# Nanobody edits against a bacterial N-acetyltransferase

The target is an N-acetyltransferase, or possibly one domain of it, from the Bacteroidota/Chlorobiota group. The site combines the edge of a β-strand, a neighboring helix and the charged loops around them.

Target sequence: MLDVIQRLNLTIFKEQRVINTFDRDDLLMLLAYIDERPVGFKIGYRESRFVFYSAKGGVLPDHRRRGVARHLLHVMIEHARRSGYVRFAYDTFPNKHPGMTVLGLQEGFRVTRADYNTAYKDYRLRFEKKL

Starting nanobody: QVKLQQSGGGLVQPGGSLRLSCAASESLSSFERMGWYRQAPGNQRELVATITSGGSTKYADSVKGRFTISRDNAKNTVYLQMNNLEPGDTAVYYCNLIRLPNPNYIDIYWGQGTQVTVSS

All structures and effects on binding described here are computational predictions, not laboratory measurements. Residues are numbered sequentially along each chain, without an antibody numbering scheme.

At the start, the binder's CDR3 loop pairs with the target strand: N104, I106 and I108 make backbone hydrogen bonds to target L31 and Y33. Binder I106 and I108 point toward the helix, while the framework meets target E36, R65, R66 and H71. Each mutant is made from, and compared with, the parent, meaning the best design so far.

## CDR3 and its framework neighbors

P103E with D107K is predicted to improve binding. Binder D107 only grazes target Y33, whereas the longer lysine lies against that ring and forms a salt bridge with target E36. Position 103 stays peripheral. Replacing an acid with a base near a glutamate is the likelier source of the gain, although the edits are not separated. Both are carried forward.

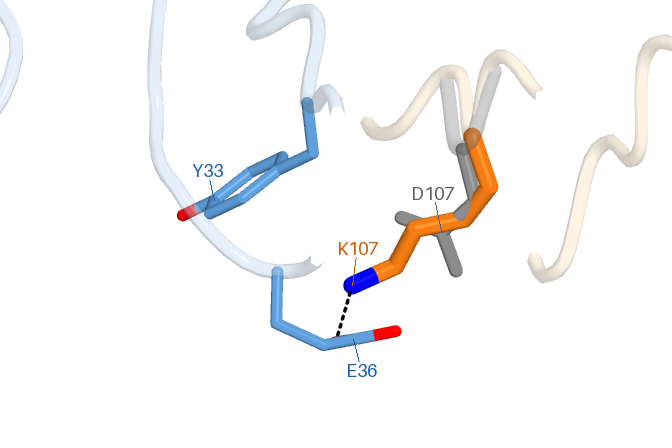
D107K beside target Y33 and E36, with the old side chain gray, the new one orange and target residues blue. Throughout, dashed lines are the polar contacts of just the one model drawn; a bond that most other predictions lack is treated as absent in the text.

L100M with E103V leaves predicted binding about the same, so the parent stays. Methionine rests on target V75 as leucine does, and valine, like glutamate, hardly reaches target L28, L30 and H79. The charge at binder position 103 therefore seems dispensable.

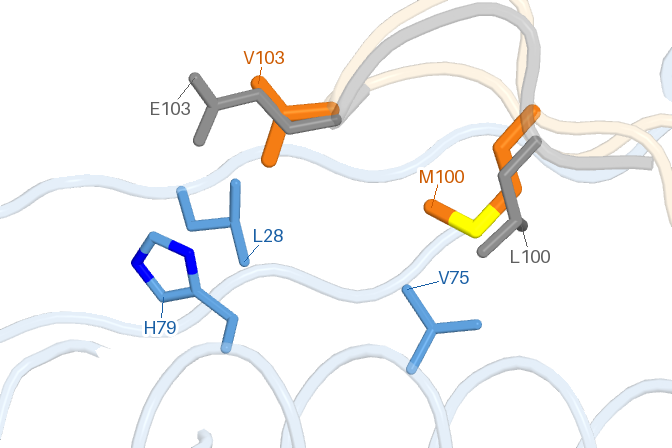
E103V and L100M with target L28, V75 and H79.

L100F with I106F comes out behind in the prediction. Binder F100 still meets target V75. F106 keeps its backbone bonds and adds contact with target L31 and H71, but binder Y105 loses target M1 and binder I108 loses target I34. A rigid ring between strand and helix may unsettle its neighbors.

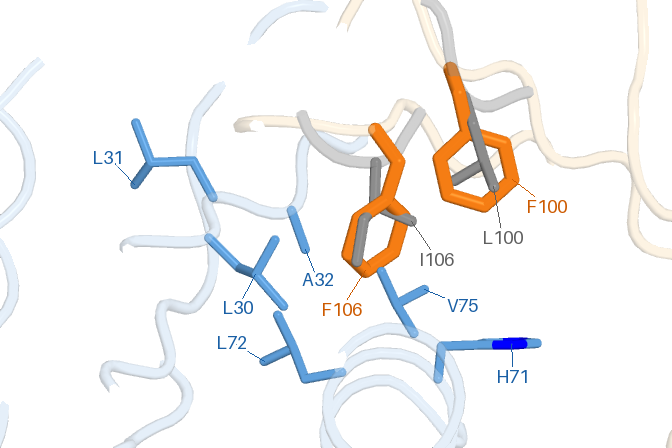
I106F and L100F with target L30, L31, A32, H71, L72 and V75.

N96L with N104S is computed to be neutral and is not kept. Serine reproduces the asparagine's hydrogen bonds to the backbone of target M29 and L31. Leucine cannot make the hydrogen bond from binder N96 to target H71, and the framework loses bonds to target R65, which suggests that these are not essential here.

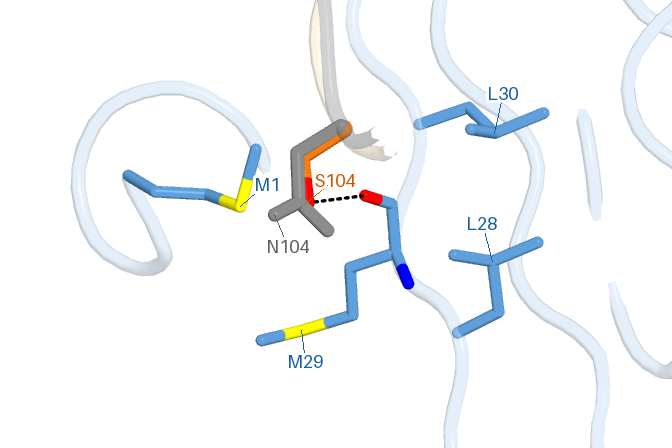
N104S with target M1, L28, M29 and L30.

## The two faces of the paired strand

Y105E with Y109G comes out level with the parent in the prediction. Glutamate gives up the tyrosine's contact with target M1 and L31 but stays against target Y33 and hydrogen bonds to it, perhaps in compensation. Binder Y109 only brushes target E36, so glycine has little contact to lose. Neither edit is kept.

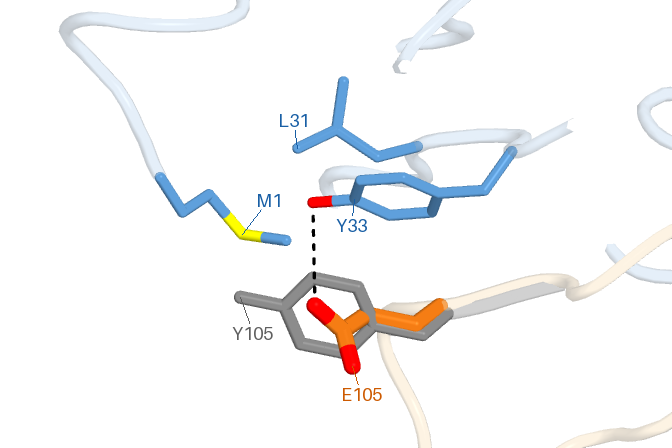
Y105E with target M1, L31 and Y33.

The calculation favors Y105F with I106V, and this mutant becomes the parent. Binder F105 covers target M1, L31 and Y33 just as tyrosine does. On the strand's other face, V106 retains the isoleucine's contacts with target A32, L72 and V75. Both side chains suit these largely nonpolar surfaces, but the unchanged contacts do not explain the gain.

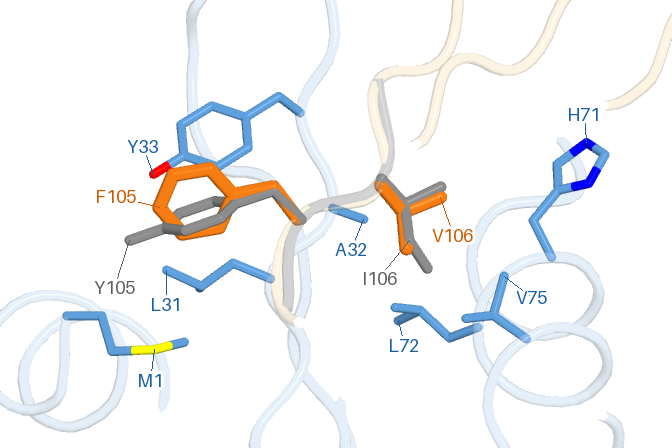
I106V and Y105F with target M1, L31, A32, Y33, L72 and V75.

N104Q with K107V is predicted to diminish binding. Glutamine, one carbon longer than asparagine, loses the side-chain hydrogen bond to the backbone of target M29. Valine still touches target Y33 but cannot form the salt bridge with target E36. Either polar loss could be responsible.

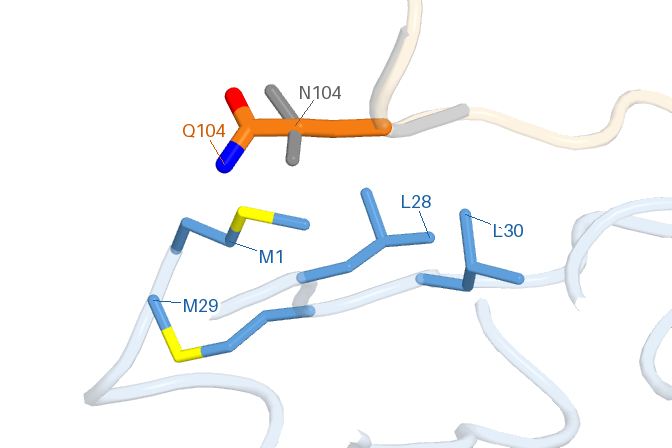
N104Q with target M1, L28, M29 and L30.

V106F with Y109D is computed to be strongly unfavorable. The pose shifts, with binder F106 pairing with target M29 and L31 instead of L31 and Y33. Its side chain leaves target A32 and L72 for L28, L30 and H79, while binder D109 scarcely reaches the target. The ring may fit poorly in the valine's place, though the new acid could also contribute.

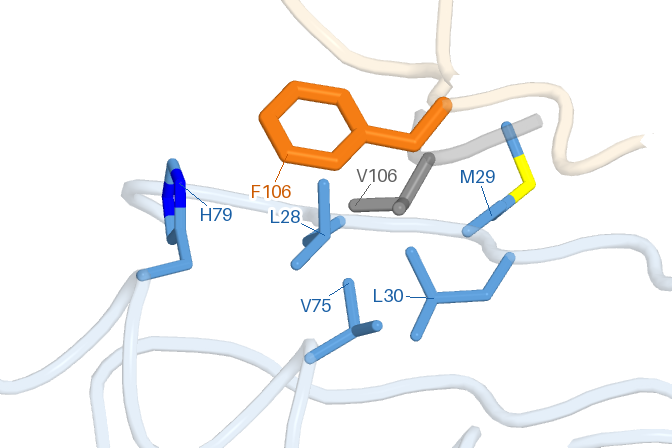
V106F with target L28, M29, L30, V75 and H79, the parent overlaid on the new pose.

N96R with F105Y falls far behind in the prediction. Tyrosine keeps the phenylalanine's contacts, but arginine loses the asparagine's hydrogen bond to target H71, and binder Y37 and I108 also lose their packing against that histidine. Since leucine at 96 is tolerated earlier without the bond, arginine's bulk or charge is a plausible cause. Restoring the hydroxyl at 105 may add to the cost.

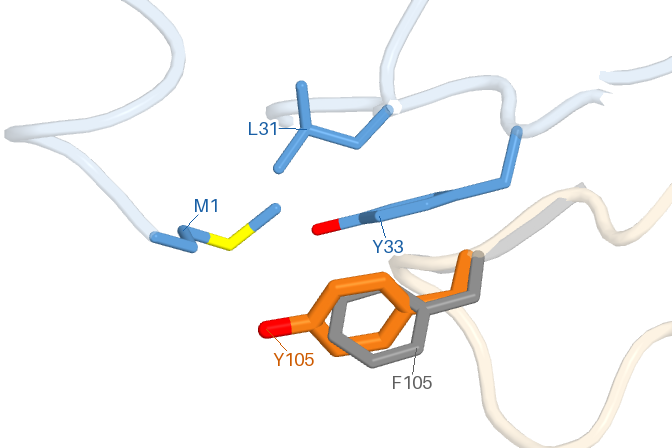
F105Y with target M1, L31 and Y33.

F105V with K107W makes no appreciable difference to predicted binding, and the parent stands. Valine keeps target Y33 but no longer reaches M1 or L31. Tryptophan lies against target Y33 and E36 without a salt bridge. Its broad surface may offset the losses, or both positions may simply be permissive.

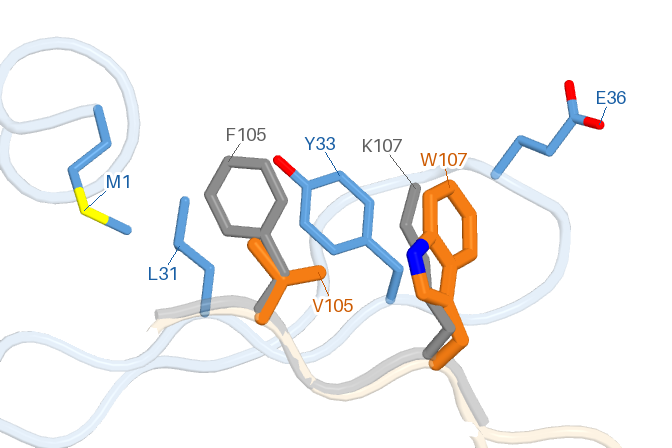
F105V and K107W with target M1, L31, Y33 and E36.

F105R with V106F is predicted to impair binding severely. The pose shifts again, bringing binder F106 against target L28, L30 and H79. Binder R105 leaves target L31 and Y33 and lies by M1 and M29, nonpolar partners that offer little to its charge. Either edit could be costly.

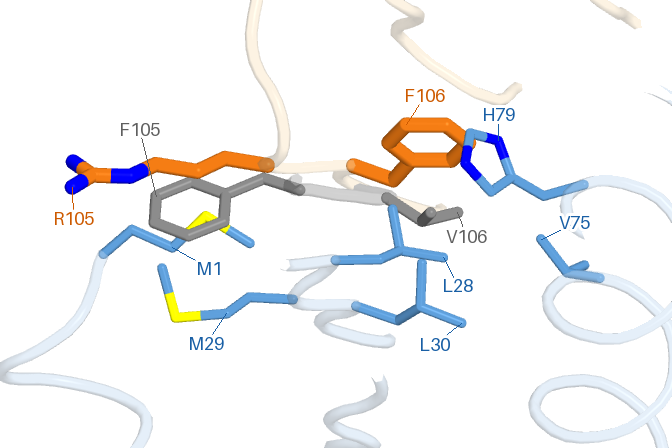
V106F and F105R with target M1, L28, M29, L30, V75 and H79, the parent overlaid on the new pose.

F105I with V106F is heavily disfavored by the calculation. The backbone pairing holds, but binder F106 loses target A32 and L72, I105 reaches only target Y33, and I108 loses target I34. Phenylalanine at 106 accompanies a predicted loss with every partner edit tried, which suggests that the ring is a poor fit whether or not the pose moves.

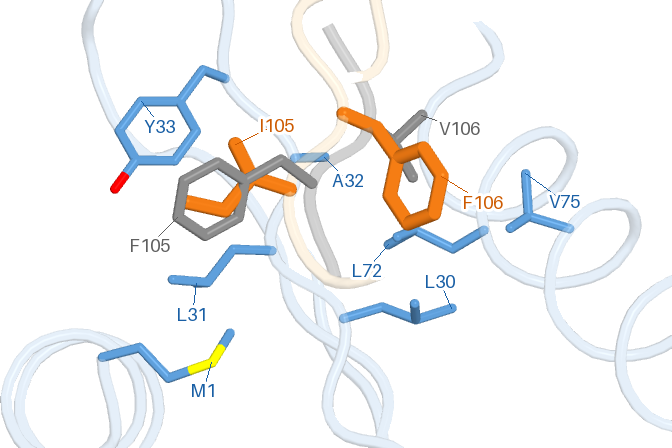
V106F and F105I with target M1, L31, A32, Y33, L72 and V75.

## The helix face and the strand register

I98L with V106L is predicted to boost binding, and both edits pass into the parent. Binder L106 keeps the valine's contacts and extends to target L30 and H71. Binder L98 touches target H71 as isoleucine does. Leucine plausibly fills the space between strand and helix while adapting better than a flat ring, although its effect is not isolated.

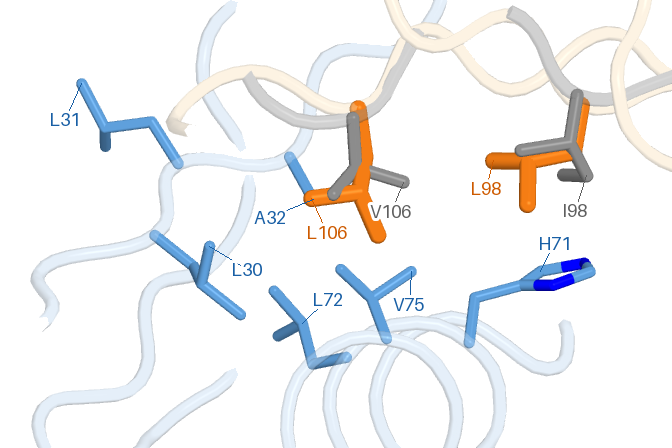
V106L and I98L with target L30, L31, A32, H71, L72 and V75.

L100R with P101I comes out far ahead in the prediction and becomes the parent. Local contacts do not explain this: arginine gives up target V75 and sits near the like-charged target R82, while position 101 has no steady contact before or after.

The pose shifts, however, and CDR3 slides two residues along the target strand. Binder L106 now pairs with target M29 and L31, I108 with target L31 and Y33, and W110 with target Y33. Binder Y37 gains a hydrogen bond to target H71 as N96 loses its own, and K107 no longer bridges to target E36. Removing proline may free the loop to settle this way. A similar slide accompanies large predicted losses with F106, so the register alone is unlikely to explain the gain.

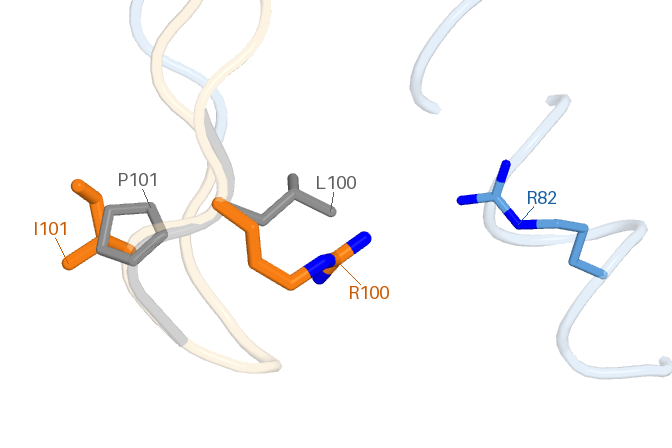
L100R and P101I with target R82, the previous parent overlaid on the new pose.

F105Y with K107E is computed to be highly unfavorable. The binder adopts a different pose, in which position 105 leaves target M1, M29 and L31 for A32, H71 and L72, and position 107 moves from target Y33 to L30. An acid at 107 may be unwelcome near the target's acidic loop, consistent with the D107K mutant, but the rearrangement obscures each edit's share.

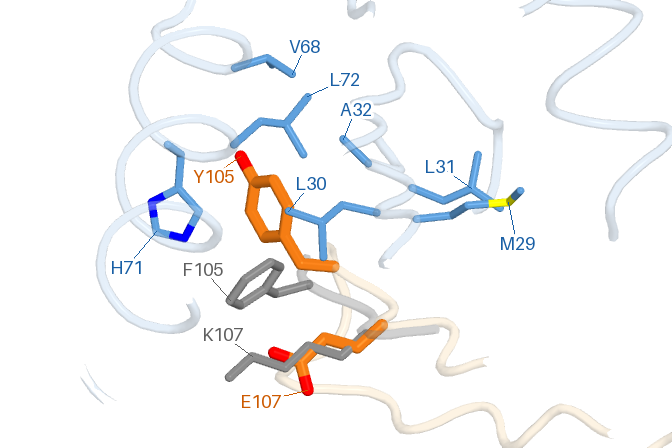
F105Y and K107E with target M29, L30, L31, A32, H71 and L72, the parent overlaid on the new pose.

## The whole interface

The best design overall is the L100R, P101I mutant, which also carries I98L, P103E, Y105F, I106L and D107K relative to the start. It is predicted to bind far better than the starting nanobody, and its interface is modelled with confidence.

Final nanobody: QVKLQQSGGGLVQPGGSLRLSCAASESLSSFERMGWYRQAPGNQRELVATITSGGSTKYADSVKGRFTISRDNAKNTVYLQMNNLEPGDTAVYYCNLLRRINENFLKIYWGQGTQVTVSS

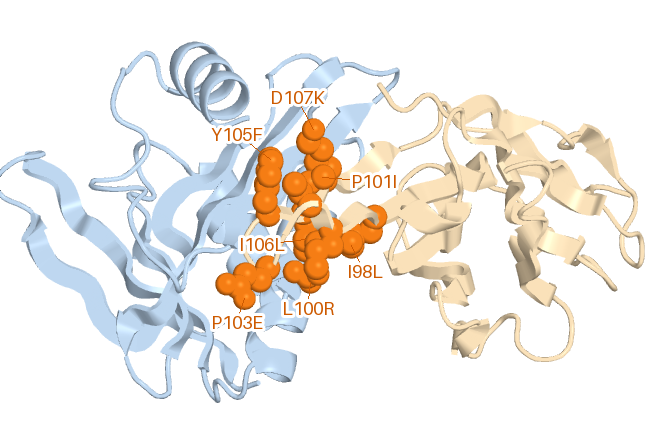
The final complex, with the target pale blue, the binder pale orange and side chains that differ from the start as orange spheres.

The predictions favor a binder that extends the target's sheet, with the backbone at positions 104, 106, 108 and 110 pairing along target M29, L31 and Y33. One face is best served by nonpolar side chains: leucine at 106 against target L28 and L30, and isoleucine at 108 against target L30, A32 and H71. On the other, the favored combination is phenylalanine at 105 over target M1, M29 and L31, and lysine at 107 along target Y33, though both positions tolerate some alternatives in the earlier pose.

A short polar side chain at binder position 104 suits the exposed target backbone. Along the helix, binder Y37 and W110 meet target H71, L98 covers target V75, and binder R33 forms a salt bridge with target E78. Arginine at 100 and isoleucine at 101 are favored as a pair, possibly through loop shape.

The predictions argue most consistently against phenylalanine at binder position 106. Arginine at 96, glutamate at 107, and glutamine at 104 combined with valine at 107 also look worth avoiding, though each warning rests on a single double mutant.